Interviewer: The target is glutaminase from Rathayibacter: MTSLPEREQAAAGLAEVLTGVIAQLQRRGIDNQAVADLHTPRPLLGFHRKPVMIPVTRAWRLGAVLLGHDGALFATGSVTRAVAPLHANNQSASQEARREIRRAAFDGPFHEGEIVNYRCRRLAIDAAGLAEPGEPLAVRGSEVLLRWAPGLGDQGLMPVARYLADRLDLLETP

The starting minibinder is: MKLTDYEGMRKYIREENRIEKLLYEVRDDDLDDENFEKIANELIDLIIEFGGSDPELAELAVEVIEERREKQ

Co-folded model of the target and the binder:
Amino acid sequence: MTSLPEREQAAAGLAEVLTGVIAQLQRRGIDNQAVADLHTPRPLLGFHRKPVMIPVTRAWRLGAVLLGHDGALFATGSVTRAVAPLHANNQSASQEARREIRRAAFDGPFHEGEIVNYRCRRLAIDAAGLAEPGEPLAVRGSEVLLRWAPGLGDQGLMPVARYLADRLDLLETP
Amino acid sequence: MKLTDYEGMRKYIREENRIEKLLYEVRDDDLDDENFEKIANELIDLIIEFGGSDPELAELAVEVIEERREKQ
């Protein structure tokens, strides 16, 4: 459990790190991707209503997290493409749900063919949010950590600054 | 931090980056069929070996490859 002054320092330090990462990504010309909320309206008068993709921001996909160009941080979630689904031989319920989501991305305000990230949980990274940080984040003292792969214990926790530096170092250039 | 955890993390990152890069390249509509098949086959091999780490991205890559092969 961290104190409020420690959380304030952690939040400020994280914001500084993210600002530096954004600047580097922009300087290197790294493409970002769409982030959207997938919304399935409740039935109206008994009629099923199609899911829709509501754009949220654009972000760089950095492994366990997405970093928005506006400084928002998300836990990485699901992906689709904004293209019309092709006919499929399978008719399982899960396959039909995926096709419906892809259709929602295609019908949405995205460039045709682009990758759309959805079900990406926004991480609260202010001092209040860092009192109970959401996965993959953790806080130790005044430092924000990140679990770099699902299923790892505490040995998978890495300072966010170091994790992001290594991700940027290992980016493959076009 | 132990060296093995750090090197494991860097290997994990490189594999994810390679999959993402090949997914970007295989989407290029100007790619001729020979170069497409080379990239697609490398991407499929990576998905088979490492795709369980990011099953959403793996599924997307398969969809891209199948769509292009249907156009050929």

Designer: All structures and outcomes here are computed predictions, untested by experiment.

Interviewer: The first mutant is E16I. The binder's Glu16 forms a salt bridge with the target's Arg167. What happens?

Designer: It is predicted to be very damaging, and no reliable binding pose emerges. Isoleucine cannot pair with arginine, so that salt bridge probably anchors the binder's first helix.

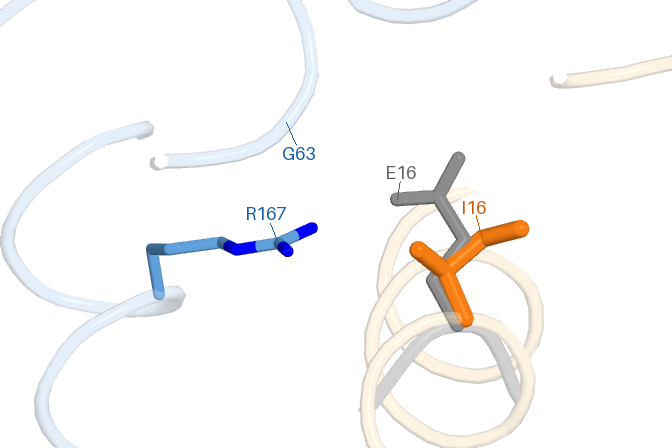
E16I near target Gly63 and Arg167, with the old side chain gray, the new one orange and target residues blue. Only one of the repeated predictions is pictured each time, with dashes for its possible hydrogen bonds; the text goes by what most predictions agree on, which may be fewer bonds.

Interviewer: What about R14Y/E16R/E70R? Besides Glu16, this replaces Arg14 and Glu70, which graze target Leu170 and Leu86, respectively.

Designer: It ranks far worse, with no convincing placement on the target. Arg16 would face the target's positive Arg167, making repulsion a likely cause, though the other substitutions may contribute.

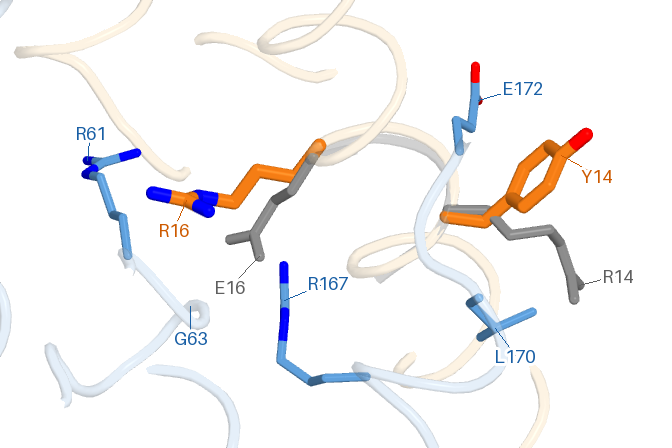
E16R and R14Y laid onto the parent's pose, near target Arg61, Arg167 and Leu170.

Interviewer: And R14Y/N17K/K21Q? Asn17 hydrogen-bonds to the target's Arg167 and Leu170 backbone, while Lys21 forms a salt bridge with target Glu172.

Designer: This is computed to be highly unfavorable, and the pose becomes uncertain. It removes a charge pair and could put lysine beside target Arg167, but neither effect is isolated.

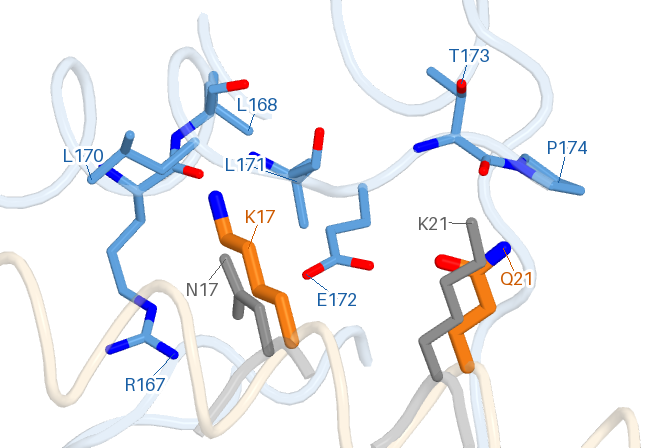
N17K and K21Q laid onto the parent's pose, near target Arg167, Leu170 and Glu172.

Interviewer: Ile13 rests against target Tyr163, Arg167 and Leu170. How does I13D fare?

Designer: It is predicted to weaken binding greatly, leaving no dependable pose. Despite the nearby arginine, this spot seems to need a nonpolar side chain, as burying a carboxylate means stripping away its water.

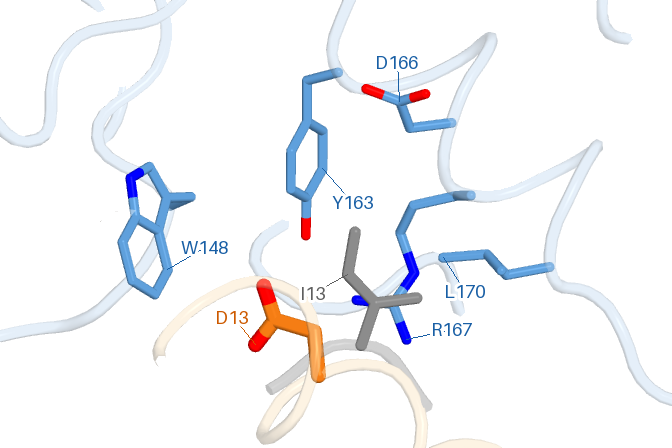
I13D laid onto the parent's pose, near target Tyr163, Asp166, Arg167 and Leu170.

Interviewer: In M1Y/R18K, the old Met1 touches target Met158, and Arg18 pairs with target Glu172. What is the result?

Designer: The mutant ranks better and becomes the parent. Neither new residue holds a steady contact with the target here, so the contacts don't explain the gain.

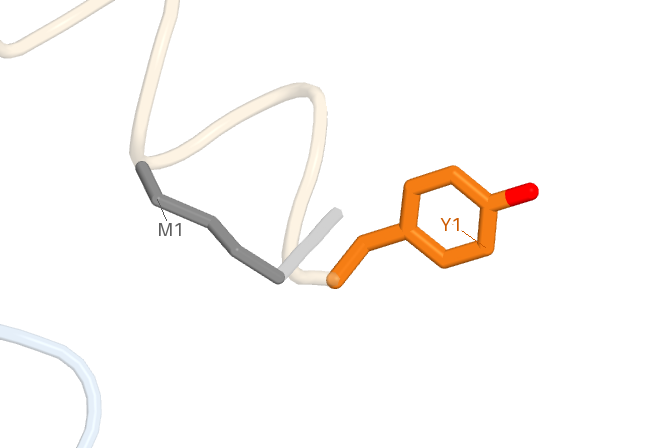
M1Y, with the old binder laid onto the new pose and no target residue close enough to draw.

Interviewer: What does Y6E/E63Y do? Tyr6 lies against target Arg162 and Asp166, hydrogen-bonding to the latter, and Glu63 forms salt bridges with target Arg98 and Arg102.

Designer: It is predicted to bind worse. Glu6 pairs with target Arg162 but sits near the negative Asp166, while Tyr63 trades its salt bridges for packing and a hydrogen bond with target Arg102. Binder Arg27 also approaches the target's like-charged Arg81. Repulsion or lost charge pairing could be responsible.

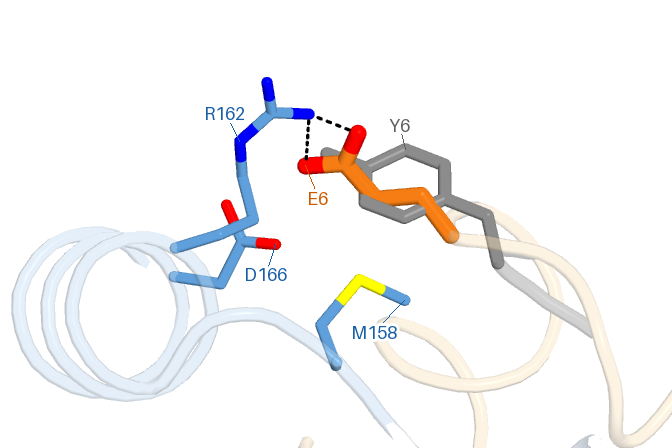
Y6E near target Met158, Arg162 and Asp166.

Interviewer: And D5L/I13D/E63D? Asp5 only brushes target Trp148 and Gln155, Ile13 occupies its nonpolar patch, and Glu63 pairs with those arginines.

Designer: The combination is predicted to be severely damaging, with no trustworthy pose. I13D did the same alone, so it is probably enough to account for this.

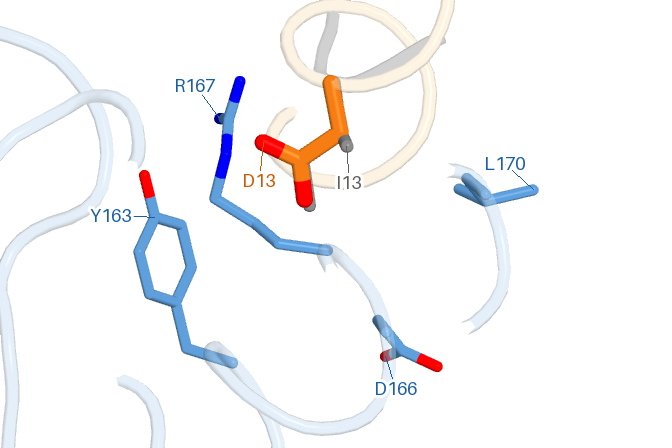
I13D laid onto the parent's pose, beside target Tyr163, Asp166, Arg167 and Leu170.

Interviewer: Y6E/N17F changes the residues that hydrogen-bond to target Asp166 and Arg167. How does it rank?

Designer: Far worse, and the binder cannot be placed reliably. The earlier mutant containing Y6E kept its pose, so the bulky Phe17 may fit poorly, at least alongside Glu6.

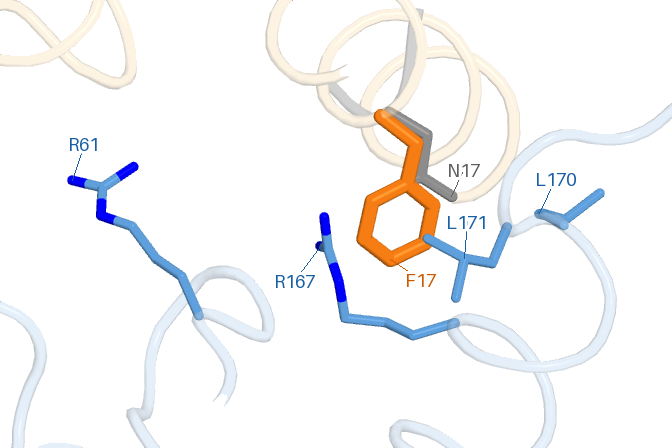
N17F laid onto the parent's pose, near target Arg167, Leu170 and Leu171.

Interviewer: What about M9V/E63R? Met9 nestles against target Trp148, Met158 and Asp166, and Glu63 bridges to target Arg98 and Arg102.

Designer: That is computed to be strongly unfavorable. The shorter Val9 still touches target Trp148 and Met158, but both it and binder Tyr6 lose contact with Asp166. Arg63 finds no steady partner, plausibly because the target's arginines repel it. Either substitution could be costly.

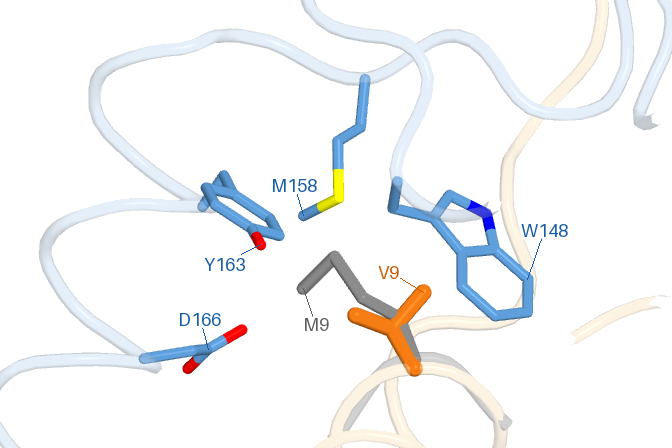
M9V near target Trp148, Met158, Tyr163 and Asp166.

Interviewer: Glu15 makes no lasting contact with the target. What does E15F do?

Designer: It ranks worse. Phe15 makes none either, but binder Arg27 loses its packing against target Ile115, and binder Glu56 its hydrogen bond to target Ser78. The effect may be indirect, through a shift in how the binder sits.

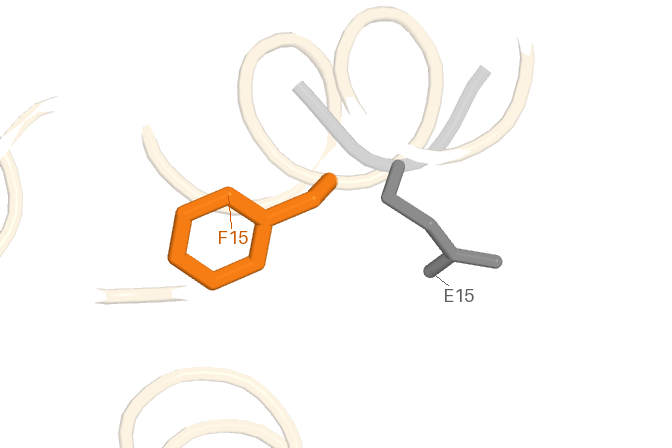
E15F, with no target residue close enough to draw.

Interviewer: Tyr24 also lacks a lasting target contact. What does Y24R do?

Designer: It is predicted to be advantageous and is carried forward. Arg24 gains no steady contact, so the reason is unclear, although longer-range attraction to acidic target residues is possible.

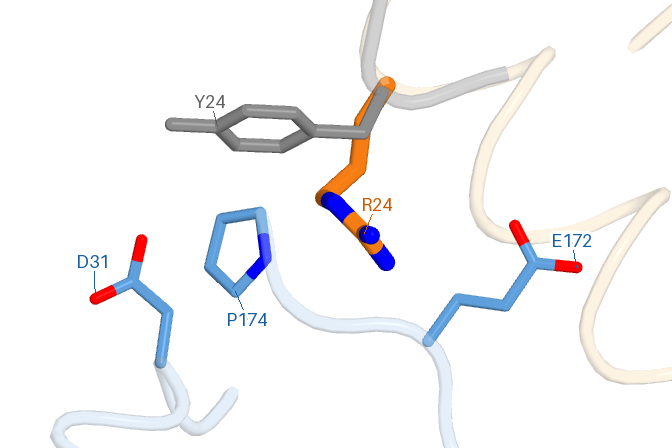
Y24R with target Asp31, Glu172 and Pro174.

Interviewer: In this parent, Tyr6 packs and hydrogen-bonds with target Arg162 and Asp166. How does Y6Q compare?

Designer: It is predicted to be tolerated, ranking about level, so the parent keeps tyrosine. Gln6 still touches target Arg162 and hydrogen-bonds to Asp166. A neutral hydrogen-bond donor, which glutamate is not, may matter more here than the ring.

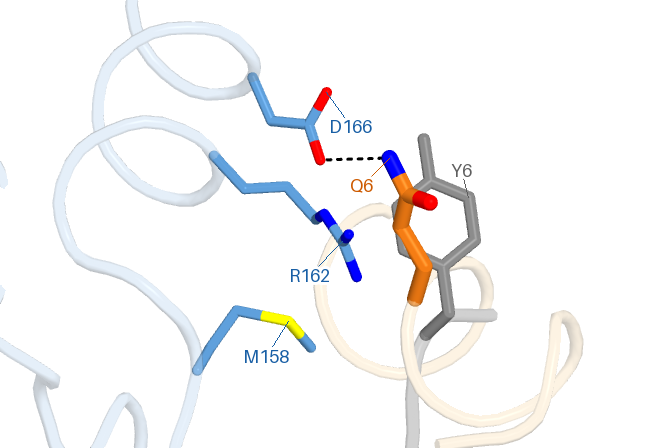
Y6Q near target Met158, Arg162 and Asp166.

Interviewer: And N17L/E59Q/E67W? Asn17 hydrogen-bonds to target Arg167 and Leu170, Glu59 pairs with target Arg98, and Glu67 bridges target Arg81 and Arg102 while touching Leu86.

Designer: Together they are predicted to strengthen binding, giving a new parent. Leu17 lies against target Leu170 and Leu171, and binder Glu20 now pairs with target Arg167. Gln59 stays against target Arg98, while Trp67 contacts target Val83 and Leu86 and hydrogen-bonds to the Ala84 backbone. Added nonpolar packing may outweigh the lost contacts, but no substitution can be credited alone.

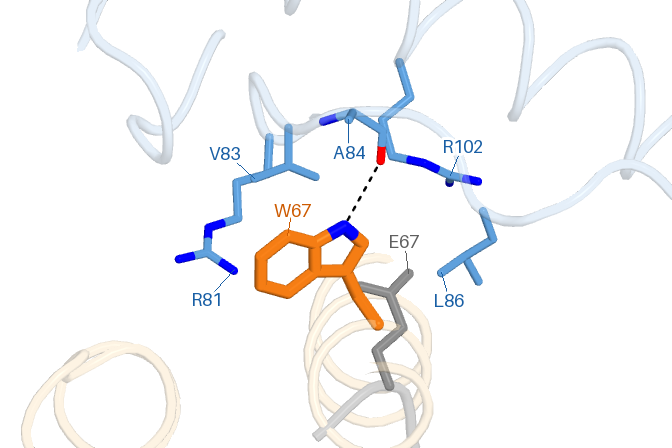
E67W near target Arg81, Val83, Ala84, Leu86 and Arg102.

Interviewer: I44L/W67D replaces that tryptophan on target Val83 and Leu86, plus Ile44 in the binder's second helix, which has no steady target contact. What follows?

Designer: It is computed to be favorable, and both substitutions are kept. Asp67 restores the salt bridges to target Arg81 and Arg102, though binder Glu63 loses its own to Arg102. Binder Leu60 and Val64 settle against target Arg81, with Leu60 also reaching Ile115. A small acid may let the third helix sit closer, but Leu44 could also contribute.

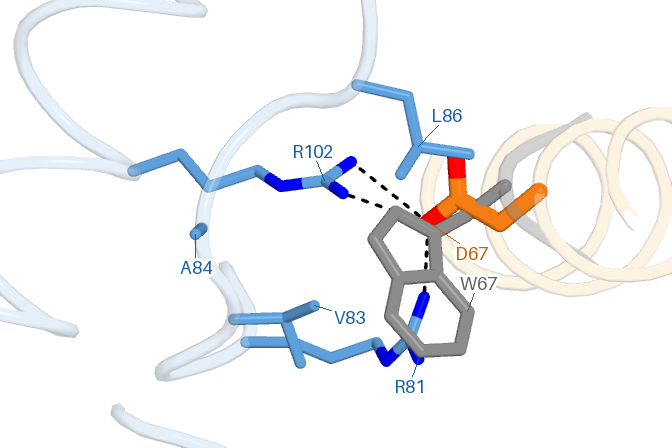
W67D near target Arg81, Val83, Ala84, Leu86 and Arg102.

Interviewer: What about Y1M/E56Q? Tyr1 now rests on target Met158 and Pro159, and Glu56 hydrogen-bonds to target Ser78 and the Val79 backbone.

Designer: It ranks about the same, so the parent stays. Met1 has no stable contact, and Gln56 keeps the backbone bond and still touches target Ser78 without hydrogen-bonding to it. The lost contacts seem minor, unless the substitutions offset each other.

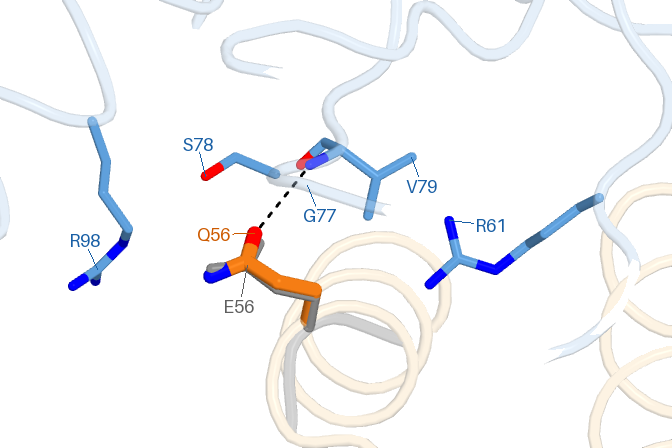
E56Q near target Arg61, Ser78, Val79 and Arg98.

Interviewer: Which design is best overall?

Designer: The one carrying M1Y/N17L/R18K/Y24R/I44L/E59Q/E67D, which ranks far better than the start and has a confidently predicted interface: YKLTDYEGMRKYIREELKIEKLLREVRDDDLDDENFEKIANELLDLIIEFGGSDPELAQLAVEVIEDRREKQ

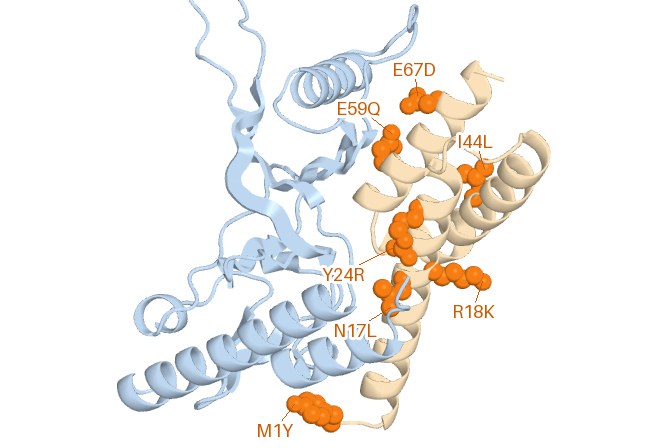
The final complex, with the target pale blue, the binder pale orange and side chains that differ from the start as orange spheres.

Interviewer: What does this target want from a binder?

Designer: The predictions most clearly favor two features of the first helix: an acid at position 16 for target Arg167, and a nonpolar residue at 13 against target Tyr163 and Leu170. Position 6 accepts tyrosine or glutamine as a donor to target Asp166. With less certainty, since they were changed only in combinations, the predictions favor methionine at 9 by target Trp148 and Met158, leucine at 17 by target Leu170 and Leu171, and lysine at 21 for target Glu172.

On the third helix, they favor acids at 63 and 67 facing target Arg81, Arg98 and Arg102, with binder Leu60 and Val64 packed nearby. They disfavor removing the acid at 16, burying one at 13 or putting phenylalanine at 15, and probably also adding positive charge at 16, 17 or 63, opposite the target's arginines.